Student: The target is a DUF3783 domain-containing protein from Coprothermobacter.
Target sequence: MVASERFLLFHGFTEEELHVLIKTCKTLFPDKDLVFAVTTETNMQWKVSELIEEVLKEHEYMKQQKGV
The starting binder is an antibody Fv, with heavy chain H: and light chain L:, each numbered sequentially.
Starting binder sequences: VH: EVQLVESGGGLVQPGGSLRLSCATSGYVFTFYDIHWMRQAPGKGLEWVAGIEPKHGTPSHNQRFMDRFTISVDKSTSTAYMQMNSLRAEDTAVYYCARKRNLKRVKPSEYSPVWGQGTLVTVSS VL: DIQMTQSPSSLSASVGDRVTITCRASQDINSSLNWYQQKPGKAPKLLIYYASYLQSGVPSRFSGSGSGTDYTLTISSLQPEDFATYYCQQGYRTQWTFGQGTKVEIK

Predicted structure:
């Protein structure tokens, strides 16, 4: 099964750089479900599969909370 | 609403034990680390320990490692701190707080949320 | 461990004064710095998170600035309800560290 989400993980960028990167990605792929995450000291301890799973779970949770 | 509610404080004699609870609600428990702080009367804030709830991975202030242990119960969205061999200097208000372990780009994602605290008094 | 050195330890000020409190980290904490206000008998109240973002419901006279190792909390015009103790806290590591606090007293 091909996932509908496009997952991007950022490491080591400043907040200003992240804002530019996210805006650019959304411009390039306006009709894709883009999911952005940033590494933290906590989540860097996880397996990549676990990190992706948790971020996607939160992504779905947040969509339900907003009604979007 | 997001809530963290500490409980389990009280009066205990030196050498005794207490188990503190941090009951959480209004958010997905595994998305946030839980931290415990304390404040002795007239003193500053002191970090005691933290725990990442997905794997139960703790981090400890070395000053307390031998006497205080922390854990989580994901099924009840509750964090615990077991305090053993209590001393008079452990008298304090104990707080829990959550901190984001999944970071999004919104600034509000960095904002910790604290409980109201629970008082532990260690006295003869 | 990241040490947080807060200064001054106390200060006296009058209503309307501009108050500045500084916090220095022993290493770069990448703006992962929070400021709290605490009144006697109350839990700490978050004022500023991630060095410069104002918490919802906090008056705009509070502001935070700084980066790297040096951070500042500013109260532009001190009000009677601002007499309290202020703490900085780094959240860069899984182990948190607080500054020792700054007591702001009425002159």
């Amino acid at each position: 099964m091909v996932a509908s989400e496009r997952f991007l993980l950022f490491h080591g960028f400043t907040e200003e750089e992240l804002h530019v990167l996210i805006k650019t990605c959304k411009t390039l792929f306006p009709d894709k479900d883009l999911v952005f995450a940033v590494t933290t000291e906590t989540n860097m301890q996880w397996k990549v599969s676990e990190l992706i799973e948790e971020v996607l779970k939160e992504h779905e949770y947040m969509k339900q909370q907003k009604g979007v | 609403e997001v809530q963290l509610v500490e409980s389990g404080g009280g009066l205990v004699q030196p050498g005794g034990s207490l188990r503190l609870s941090c009951a959480t609600s209004g958010y997905v428990f595994t998305f946030y680390d839980i931290h415990w702080m304390r404040q002795a009367p007239g003193k500053g804030l002191e970090w005691v320990a933290g725990i990442e709830p997905k794997h139960g991975t703790p981090s400890h202030n070395q000053r307390f490692m031998d006497r205080f242990t922390i854990s989580v119960d994901k099924s009840t969205s509750t964090a615990y701190m077991q305090m053993n061999s209590l001393r008079a200097e452990d008298t304090a208000v104990y707080y829990c707080a959550r901190k984001r372990n999944l970071k999004r780009v919104k600034p509000s994602e960095y904002s910790p949320v604290w409980g109201q605290g629970t008082l532990v008094t260690v006295s003869s | 461990d990241i040490q947080m050195t807060q200064s001054p330890s106390s200060l006296s000020a009058s209503v309307g004064d501009r108050v500045t409190i500084t916090c220095r980290a022993s290493q770069d904490i990448n703006s992962s710095l929070n400021w709290y206000q605490q009144k006697p008998g109350k839990a700490p109240k978050l004022l500023i998170y991630y060095a410069s973002y104002l918490q919802s419901g906090v008056p705009s006279r509070f502001s935070g600035s700084g980066s790297g190792t040096d951070y500042t909390l500013t109260i532009s015009s001190l009000q009677p309800e601002d007499f309290a103790t202020y703490y900085c806290q780094q959240g860069y590591r899984t182990q948190w560290t607080f500054g020792q606090g700054t007591k702001v007293e009425i002159k």
Every structure and binding effect discussed here is a computed prediction, not a laboratory measurement.

Student: Trial 1 makes one replacement in CDR-L2: tyrosine L:53 to tryptophan. What happens?

Tutor: The predicted effect is negative, so the starting design remains the baseline. L:Tyr53 makes only a slight contact with the target's Glu15. With L:Trp53 the model finds no placement it is sure of, so there are no new contacts to read and the cause stays open.

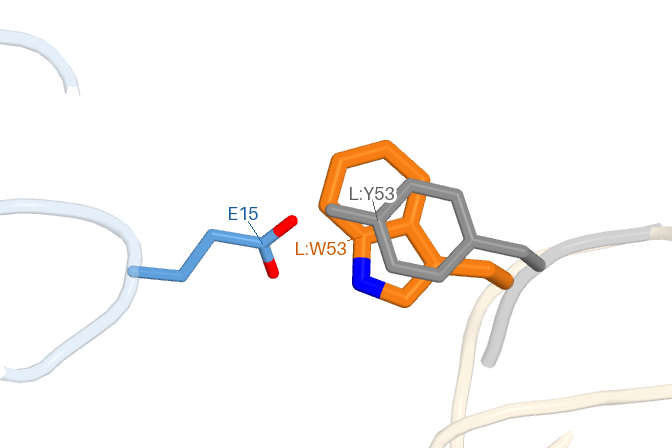
Close-up of tyrosine L:53 to tryptophan, laid onto the earlier design's pose, with the target's Glu15 drawn; the old side chain is gray, the new one orange and the target's residues blue. In every panel, a dashed line is a polar contact in that particular model; a bond that most other predictions lack is treated as absent in the text.

Student: Trial 2 combines three heavy-chain replacements: valine H:28 to threonine in CDR-H1, and arginine H:104 to serine and proline H:107 to leucine in CDR-H3. How does the set do?

Tutor: It is predicted to weaken binding, and the baseline does not change. Before, H:Val28 packs against the target's Tyr61, H:Arg104 packs against Glu58 and forms a salt bridge with it, and H:Pro107 has no steady contact. Again the variant has no reliable modelled pose. Serine cannot carry arginine's charge, but with three replacements made together, the loss cannot be pinned on any one.

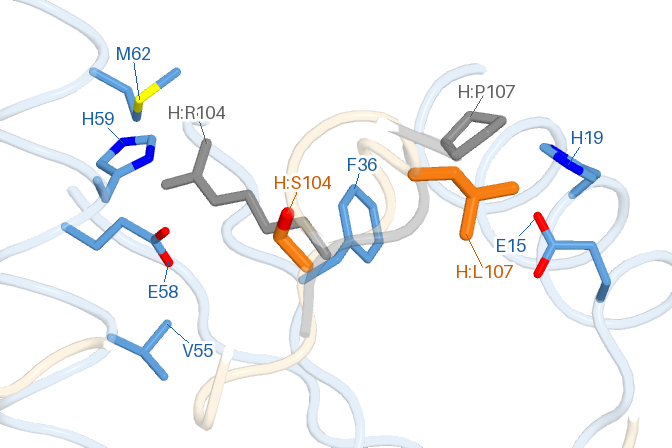
Close-up of arginine H:104 to serine and proline H:107 to leucine, with the target's Glu15, His19, Phe36, Val55, Glu58, His59 and Met62 drawn.

Student: Trial 3 is a single replacement in CDR-H3: lysine H:103 to glycine. What does removing the side chain do?

Tutor: This one is predicted to strengthen binding, and H:Gly103 enters the baseline. H:Lys103 packs against the target's Val38 and shares a backbone-to-backbone hydrogen bond with it. H:Gly103 shows only light contacts with Ala37, Val38, Thr40 and Asn43. The contacts shrink, so they don't explain the gain; perhaps a charged side chain was simply of little use beside nonpolar valine.

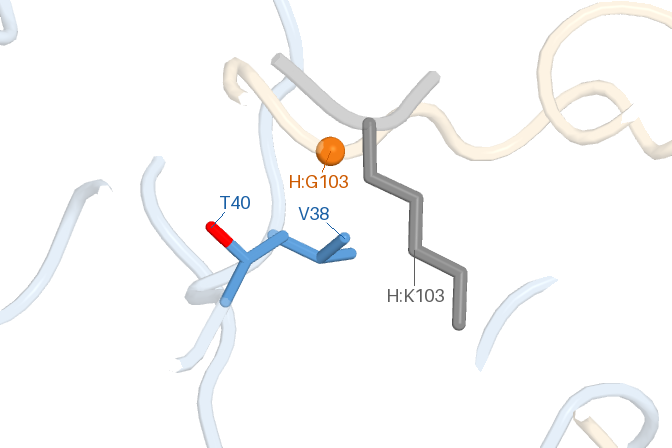
Close-up of lysine H:103 to glycine, with the target's Val38 and Thr40 drawn.

Student: Trial 4 has three replacements: threonine H:30 to isoleucine in CDR-H1, arginine H:104 to methionine in CDR-H3, and threonine L:94 to isoleucine in CDR-L3. What is the result?

Tutor: Predicted binding weakens, so none of them is kept. H:Thr30 hydrogen-bonds to the target's Glu54, while H:Ile30 only grazes it. H:Arg104 packs against Glu58; H:Met104 touches Phe36 and Glu58 lightly. L:Ile94 keeps the backbone hydrogen bond to Glu41 and packs there, but the side chain's own hydrogen bond is gone, even as L:Arg93 gains a salt bridge with Glu41. A likely factor is the swap of polar side chains for nonpolar ones beside acidic residues, though the trial can't say which swap matters.

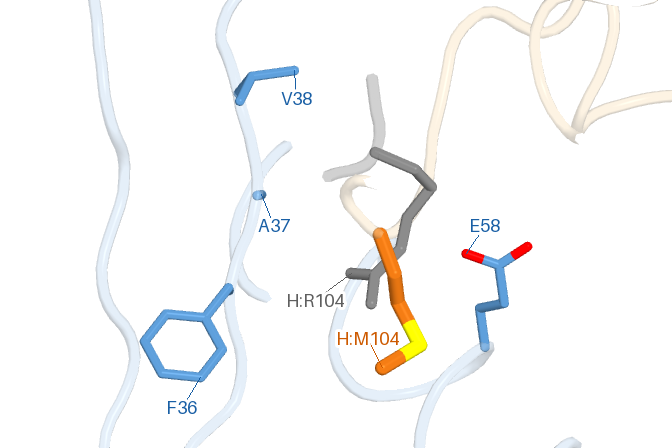
Close-up of arginine H:104 to methionine, with the target's Phe36, Ala37, Val38 and Glu58 drawn.

Student: Trial 5 tests that CDR-H3 position alone: arginine H:104 to asparagine. Does it matter?

Tutor: Hardly: predicted binding is about the same, and the baseline keeps arginine. H:Arg104 packs against the target's Glu58, whereas H:Asn104 has only faint contacts with Leu18 and Val38. In this baseline, the arginine's packing on Glu58 seems to contribute little.

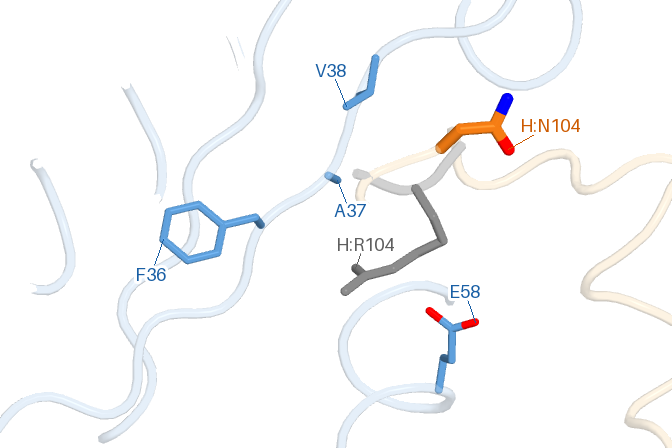
Close-up of arginine H:104 to asparagine, with the target's Phe36, Ala37, Val38 and Glu58 drawn.

Student: Trial 6 makes four replacements: threonine H:30 to histidine in CDR-H1, glutamate H:52 to threonine and lysine H:54 to asparagine in CDR-H2, and tyrosine L:50 to glutamine in CDR-L2. Where does that lead?

Tutor: To a negative predicted effect; the baseline stands. H:His30 loses the hydrogen bond to the target's Glu54, and L:Gln50 loses the packing on Glu15. H:Thr52 still packs against Thr42 and Trp46, as glutamate did. H:Lys54 packs on Glu50 and Glu54 and forms salt bridges with Glu53 and Glu54, despite sitting near the like-charged Lys57; H:Asn54 keeps just a hydrogen bond to Glu54. Nearby, H:His55 trades its hydrogen bond to Glu50 for packing, and H:Asn101 loses a backbone hydrogen bond to Asn43. Losing a positive charge among glutamates probably hurts, but the four changes are not separated.

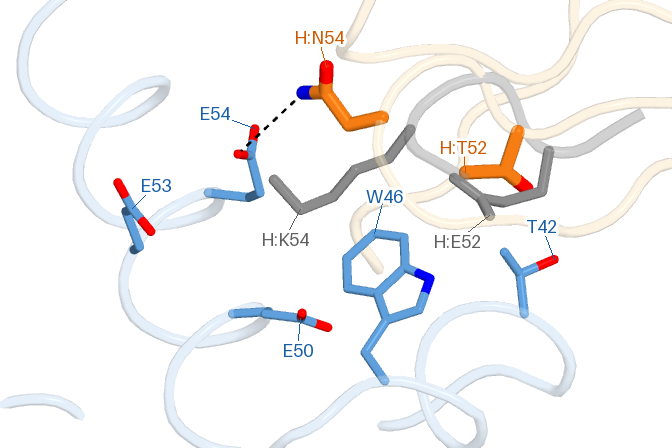
Close-up of lysine H:54 to asparagine and glutamate H:52 to threonine, with the target's Thr42, Trp46, Glu50, Glu53 and Glu54 drawn.

Student: Trial 7 changes one CDR-H1 residue: phenylalanine H:31 to tryptophan. What does the other aromatic do?

Tutor: It improves predicted binding, and H:Trp31 joins the baseline. H:Phe31 packs against the target's Lys57 and Glu58. H:Trp31 keeps both, adds Tyr61 and hydrogen-bonds to Glu54, although H:Val28 gives up its own packing on Tyr61. The inference is that tryptophan suits this spot because it is a larger aromatic that can also hydrogen-bond.

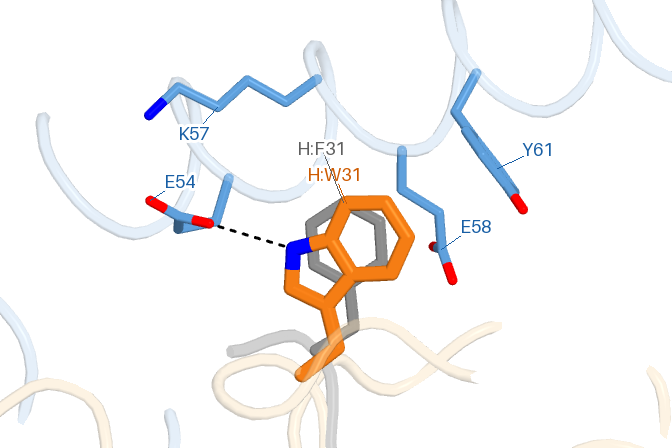
Close-up of phenylalanine H:31 to tryptophan, with the target's Glu54, Lys57, Glu58 and Tyr61 drawn.

Student: Trial 8 groups four replacements: glutamate H:52 to aspartate in CDR-H2, with arginine H:100 to threonine, valine H:105 to phenylalanine and tyrosine H:110 to aspartate in CDR-H3. What is the verdict?

Tutor: The set is predicted to strengthen binding, and all four are carried forward. H:Glu52 packs against the target's Thr42 and Trp46; H:Asp52 packs on Thr42 and hydrogen-bonds to Trp46. H:Phe105 adds His19 to valine's packing on Leu18 and Ile22. On the other side, H:Thr100 loses a salt bridge with Glu58, and H:Asp110 drops a slight contact with Val38. Elsewhere, H:Leu102 now packs on Val55, H:Arg104 on Glu58, and the side chain of L:Asn30 hydrogen-bonds to the backbone of Phe13. Phenylalanine's extra nonpolar surface may help, but no single replacement earns the credit.

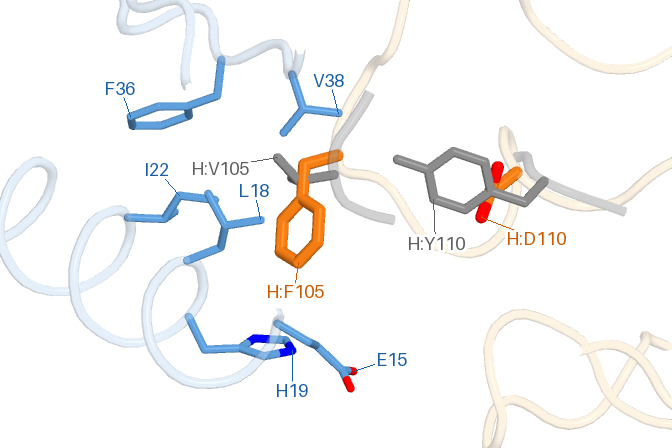
Close-up of valine H:105 to phenylalanine and tyrosine H:110 to aspartate, with the target's Glu15, Leu18, His19, Ile22, Phe36 and Val38 drawn.

Student: Trial 9 takes aspartate H:52 to lysine in CDR-H2, arginine H:104 to glutamine in CDR-H3, and threonine L:94 to valine in CDR-L3. How does it compare?

Tutor: Predicted binding is far weaker, and the baseline is unchanged. H:Lys52 still packs on the target's Thr42 but loses the hydrogen bond to Trp46. H:Gln104 packs on Val55 and hydrogen-bonds to Glu58, without arginine's salt bridge there or its hydrogen bond to the backbone of Phe36. L:Val94 keeps its backbone hydrogen bond to Glu41 but not the side chain's. H:Asn101 also loses backbone hydrogen bonds to Thr40 and Asn43, while H:Phe105 gains packing and a backbone-to-backbone hydrogen bond with Phe36. Lost polar contacts fit the drop, but the trial doesn't rank them.

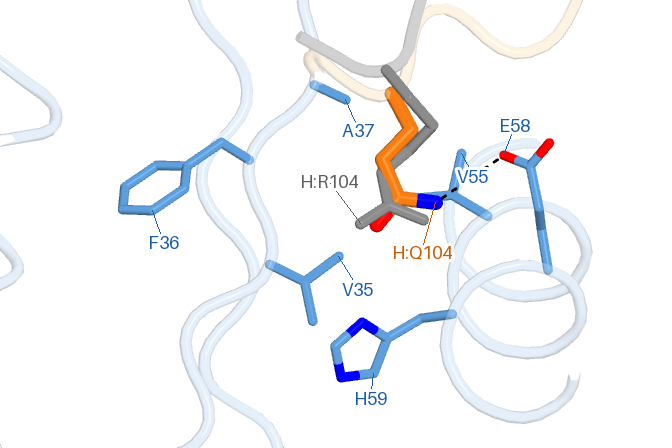
Close-up of arginine H:104 to glutamine, with the target's Val35, Phe36, Ala37, Val55, Glu58 and His59 drawn.

Student: Trial 10 isolates the CDR-H2 position: aspartate H:52 to isoleucine. What then?

Tutor: The predicted effect is strongly negative, so aspartate stays in the baseline. H:Ile52 still packs on the target's Thr42, but the hydrogen bond to Trp46 is gone. H:Asn101 again loses its backbone hydrogen bonds to Thr40 and Asn43, along with its packing on Thr42. Isoleucine's side chain cannot hydrogen-bond, which probably accounts for part of the loss.

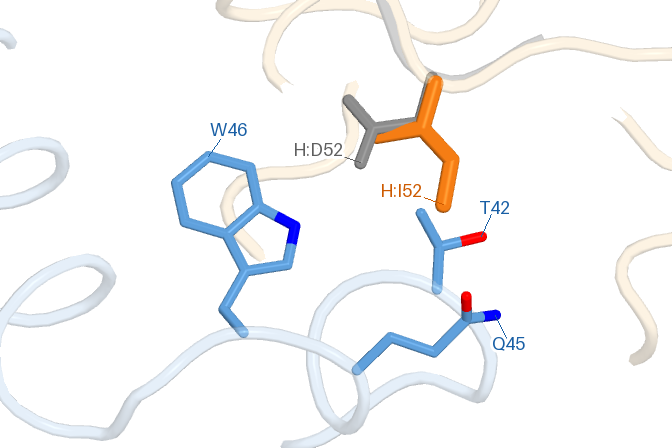
Close-up of aspartate H:52 to isoleucine, with the target's Thr42, Gln45 and Trp46 drawn.

Student: Trial 11 goes back to CDR-L2 with tyrosine L:53 to asparagine. Any effect?

Tutor: Essentially none is predicted, and tyrosine remains in the baseline. L:Tyr53 lightly touches the target's Glu15 and His19; L:Asn53 lightly touches Glu15 alone. With so little contact either way, a small effect is unsurprising.

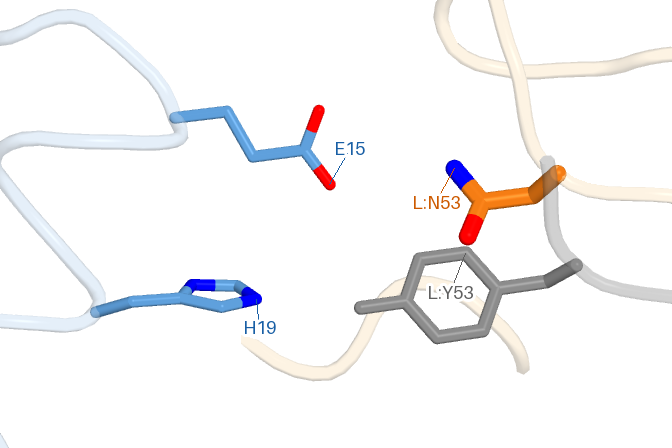
Close-up of tyrosine L:53 to asparagine, with the target's Glu15 and His19 drawn.

Student: Trial 12 is histidine H:55 to leucine in CDR-H2. How does a nonpolar side chain fare there?

Tutor: Predicted binding is level with the baseline, which keeps histidine. H:His55 packs on the target's Trp46 and hydrogen-bonds to Glu50. H:Leu55 gives up that bond and packs on Gln45 as well as Trp46, while H:Lys54 loses packing on Glu54 and H:Arg104 on Glu58. The added nonpolar packing may roughly offset what is lost.

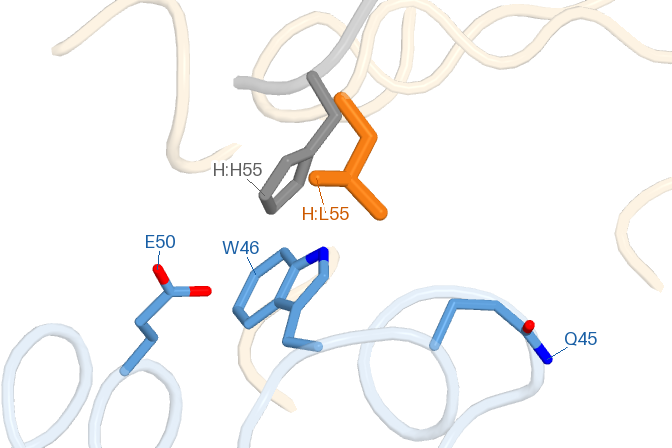
Close-up of histidine H:55 to leucine, with the target's Gln45, Trp46 and Glu50 drawn.

Student: Trial 13 repeats histidine H:55 to leucine and adds phenylalanine H:29 to leucine in CDR-H1 and proline H:107 to alanine in CDR-H3. What does the trio do?

Tutor: Together they are predicted to strengthen binding, and all three enter the baseline. H:Leu55 again swaps the hydrogen bond to the target's Glu50 for packing on Gln45 and Trp46. Positions H:29 and H:107 have no steady target contact before or after, and H:Arg104 loses packing on Glu58. Since leucine H:55 alone changes little, the gain needs at least one of its companions, but the contacts don't show how.

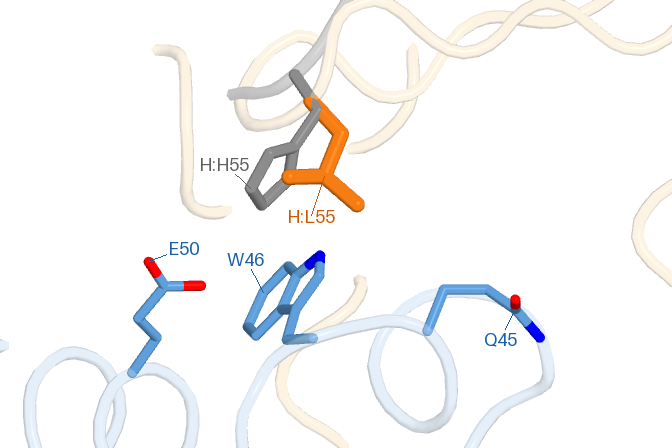
Close-up of histidine H:55 to leucine, with the target's Gln45, Trp46 and Glu50 drawn.

Student: Trial 14 is a subtle one in CDR-H3: leucine H:102 to isoleucine. Does it register?

Tutor: Yes, as weaker predicted binding, so leucine stays in the baseline. Both side chains pack on the target's Trp46, Glu54, Val55 and Glu58, and H:Ile102 even gains a backbone hydrogen bond to Asn43. The contacts don't explain the loss; the two residues differ only in shape.

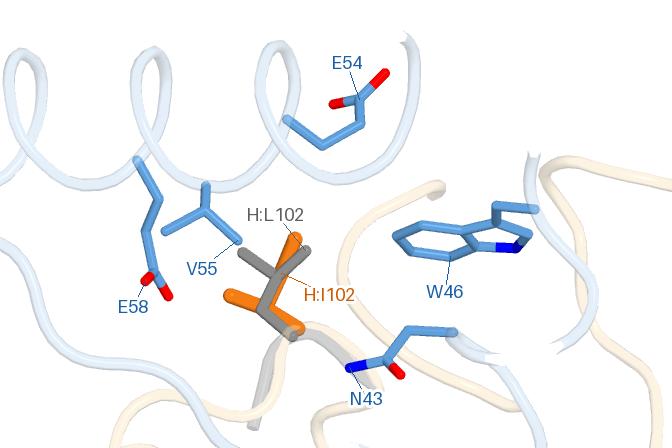
Close-up of leucine H:102 to isoleucine, with the target's Asn43, Trp46, Glu54, Val55 and Glu58 drawn.

Student: Trial 15 reverses an earlier step in CDR-H1: tryptophan H:31 to phenylalanine. What follows?

Tutor: It is predicted to weaken binding, and the baseline holds on to tryptophan. H:Phe31 still packs on the target's Glu54, Lys57, Glu58 and Tyr61 but lacks the hydrogen bond to Glu54. H:Thr30 picks up a hydrogen bond to Glu54 and H:Val28 packs on Tyr61, while H:Leu55 loses Gln45 and L:Asn30 loses Thr14. As in trial 7, tryptophan's added hydrogen bond is the likely advantage.

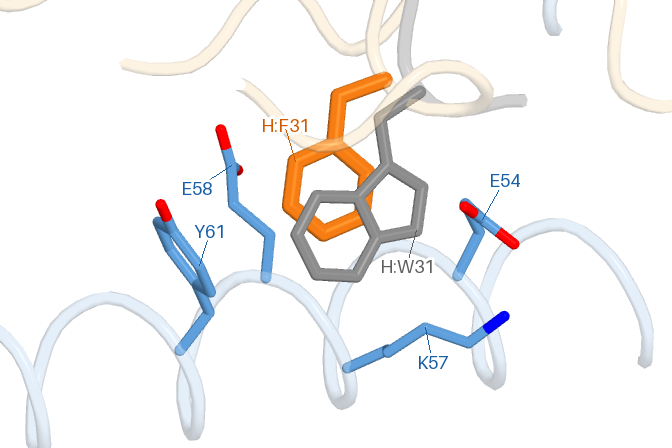
Close-up of tryptophan H:31 to phenylalanine, with the target's Glu54, Lys57, Glu58 and Tyr61 drawn.

Student: Trial 16 pairs threonine H:30 to glutamine in CDR-H1 and lysine H:106 to arginine in CDR-H3 with tyrosine L:50 to tryptophan in CDR-L2. What is the outcome?

Tutor: No real change is predicted, and the baseline stays put. H:Gln30 turns a slight contact with the target's Trp46 and Glu54 into a hydrogen bond to Glu54. H:Arg106 loses lysine's packing and hydrogen bond at His19 and sits near the like-charged Lys26. L:Trp50 packs on Glu15 just as tyrosine does. Gain and loss may cancel, but the trial can't confirm it.

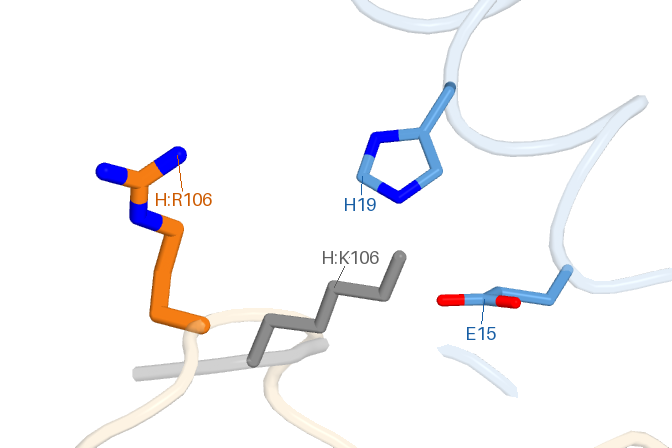
Close-up of lysine H:106 to arginine, with the target's Glu15 and His19 drawn.

Student: Trial 17 joins tryptophan H:31 to phenylalanine in CDR-H1 with phenylalanine H:105 to valine in CDR-H3 and asparagine L:30 to serine in CDR-L1. How does it turn out?

Tutor: The predicted effect is negative, and the baseline is kept. H:Phe31 again loses the hydrogen bond to the target's Glu54, with H:Thr30 and H:Val28 compensating as in trial 15. H:Val105 packs on Ile22, Phe36 and Ala37 instead of Glu15, Leu18, His19 and Ile22. L:Ser30 loses its packing on Thr14 and the side-chain hydrogen bonds to the backbones of Phe13 and Glu15. H:Asn101 and H:Arg104 each lose a contact too. Trial 15 shows the H:31 change is unfavorable alone; the other two remain unseparated.

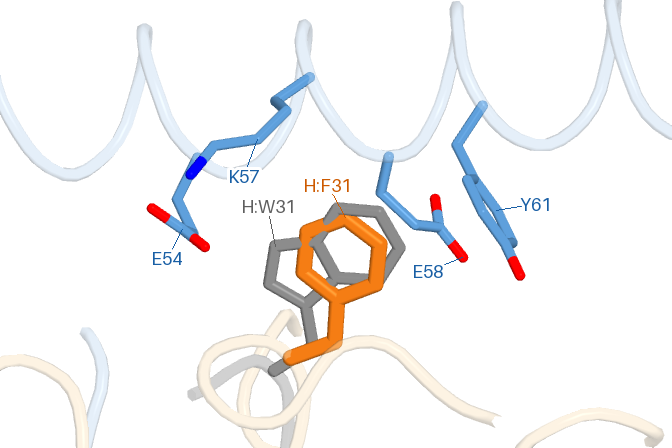
Close-up of tryptophan H:31 to phenylalanine, with the target's Glu54, Lys57, Glu58 and Tyr61 drawn.

Student: So which design is the overall best?

Tutor: The one from trial 13, predicted to bind far more strongly than the start. Its light chain is unchanged; its heavy chain carries Leu29, Trp31, Asp52, Leu55, Thr100, Gly103, Phe105, Ala107 and Asp110.
Final binder sequences: VH: EVQLVESGGGLVQPGGSLRLSCATSGYVLTWYDIHWMRQAPGKGLEWVAGIDPKLGTPSHNQRFMDRFTISVDKSTSTAYMQMNSLRAEDTAVYYCARKTNLGRFKASEDSPVWGQGTLVTVSS VL: DIQMTQSPSSLSASVGDRVTITCRASQDINSSLNWYQQKPGKAPKLLIYYASYLQSGVPSRFSGSGSGTDYTLTISSLQPEDFATYYCQQGYRTQWTFGQGTKVEIK

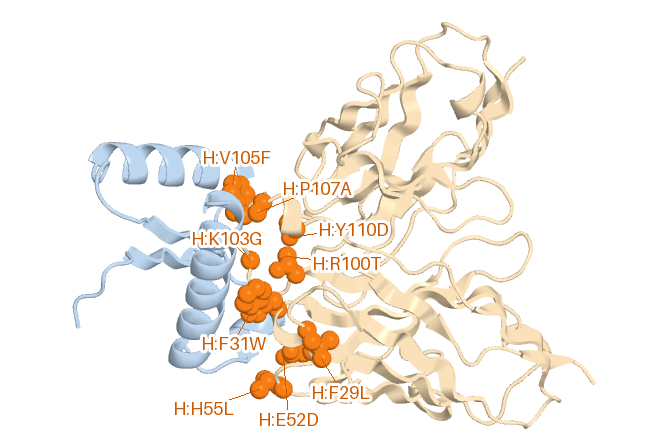
The whole final complex, with the target pale blue, the binder pale orange, and the side chains that differ from the start shown as orange spheres.

Student: What does this target want from a binder?

Tutor: The predictions favor a heavy chain that does most of the work on a surface mixing glutamates with nonpolar and aromatic residues. The best-supported position is H:31, where tryptophan beats phenylalanine in both directions, packing along the target's Glu54 to Tyr61 stretch and hydrogen-bonding to Glu54. At H:52, the predictions favor a short acidic side chain that hydrogen-bonds to Trp46; isoleucine is strongly unfavorable, and lysine appears in a similarly poor set. H:102 calls for leucine rather than isoleucine, and H:103 for glycine rather than lysine.

Other lessons are softer. Lysine at H:54 suits neighboring glutamates, and phenylalanine at H:105 suits the patch around Leu18, His19 and Ile22, but both were tested only in groups. Leucine at H:55 is acceptable and belongs to a favorable set. Arginine at H:104 can reach Glu58, yet asparagine did about as well in an earlier baseline. H:Asn101 contributes backbone hydrogen bonds to Thr40 and Asn43, which disappear when H:52 is poorly chosen.

On the light chain, Asn30, Ser31 and Tyr50 meet the target around Glu15, while Arg93 and Thr94 meet Glu41, so polar or aromatic groups look sensible there. L:53 tolerates asparagine but not tryptophan. The main things to avoid are losing the hydrogen bonds at H:31 and H:52, and assuming that similar contacts mean similar predicted binding: H:102 shows otherwise.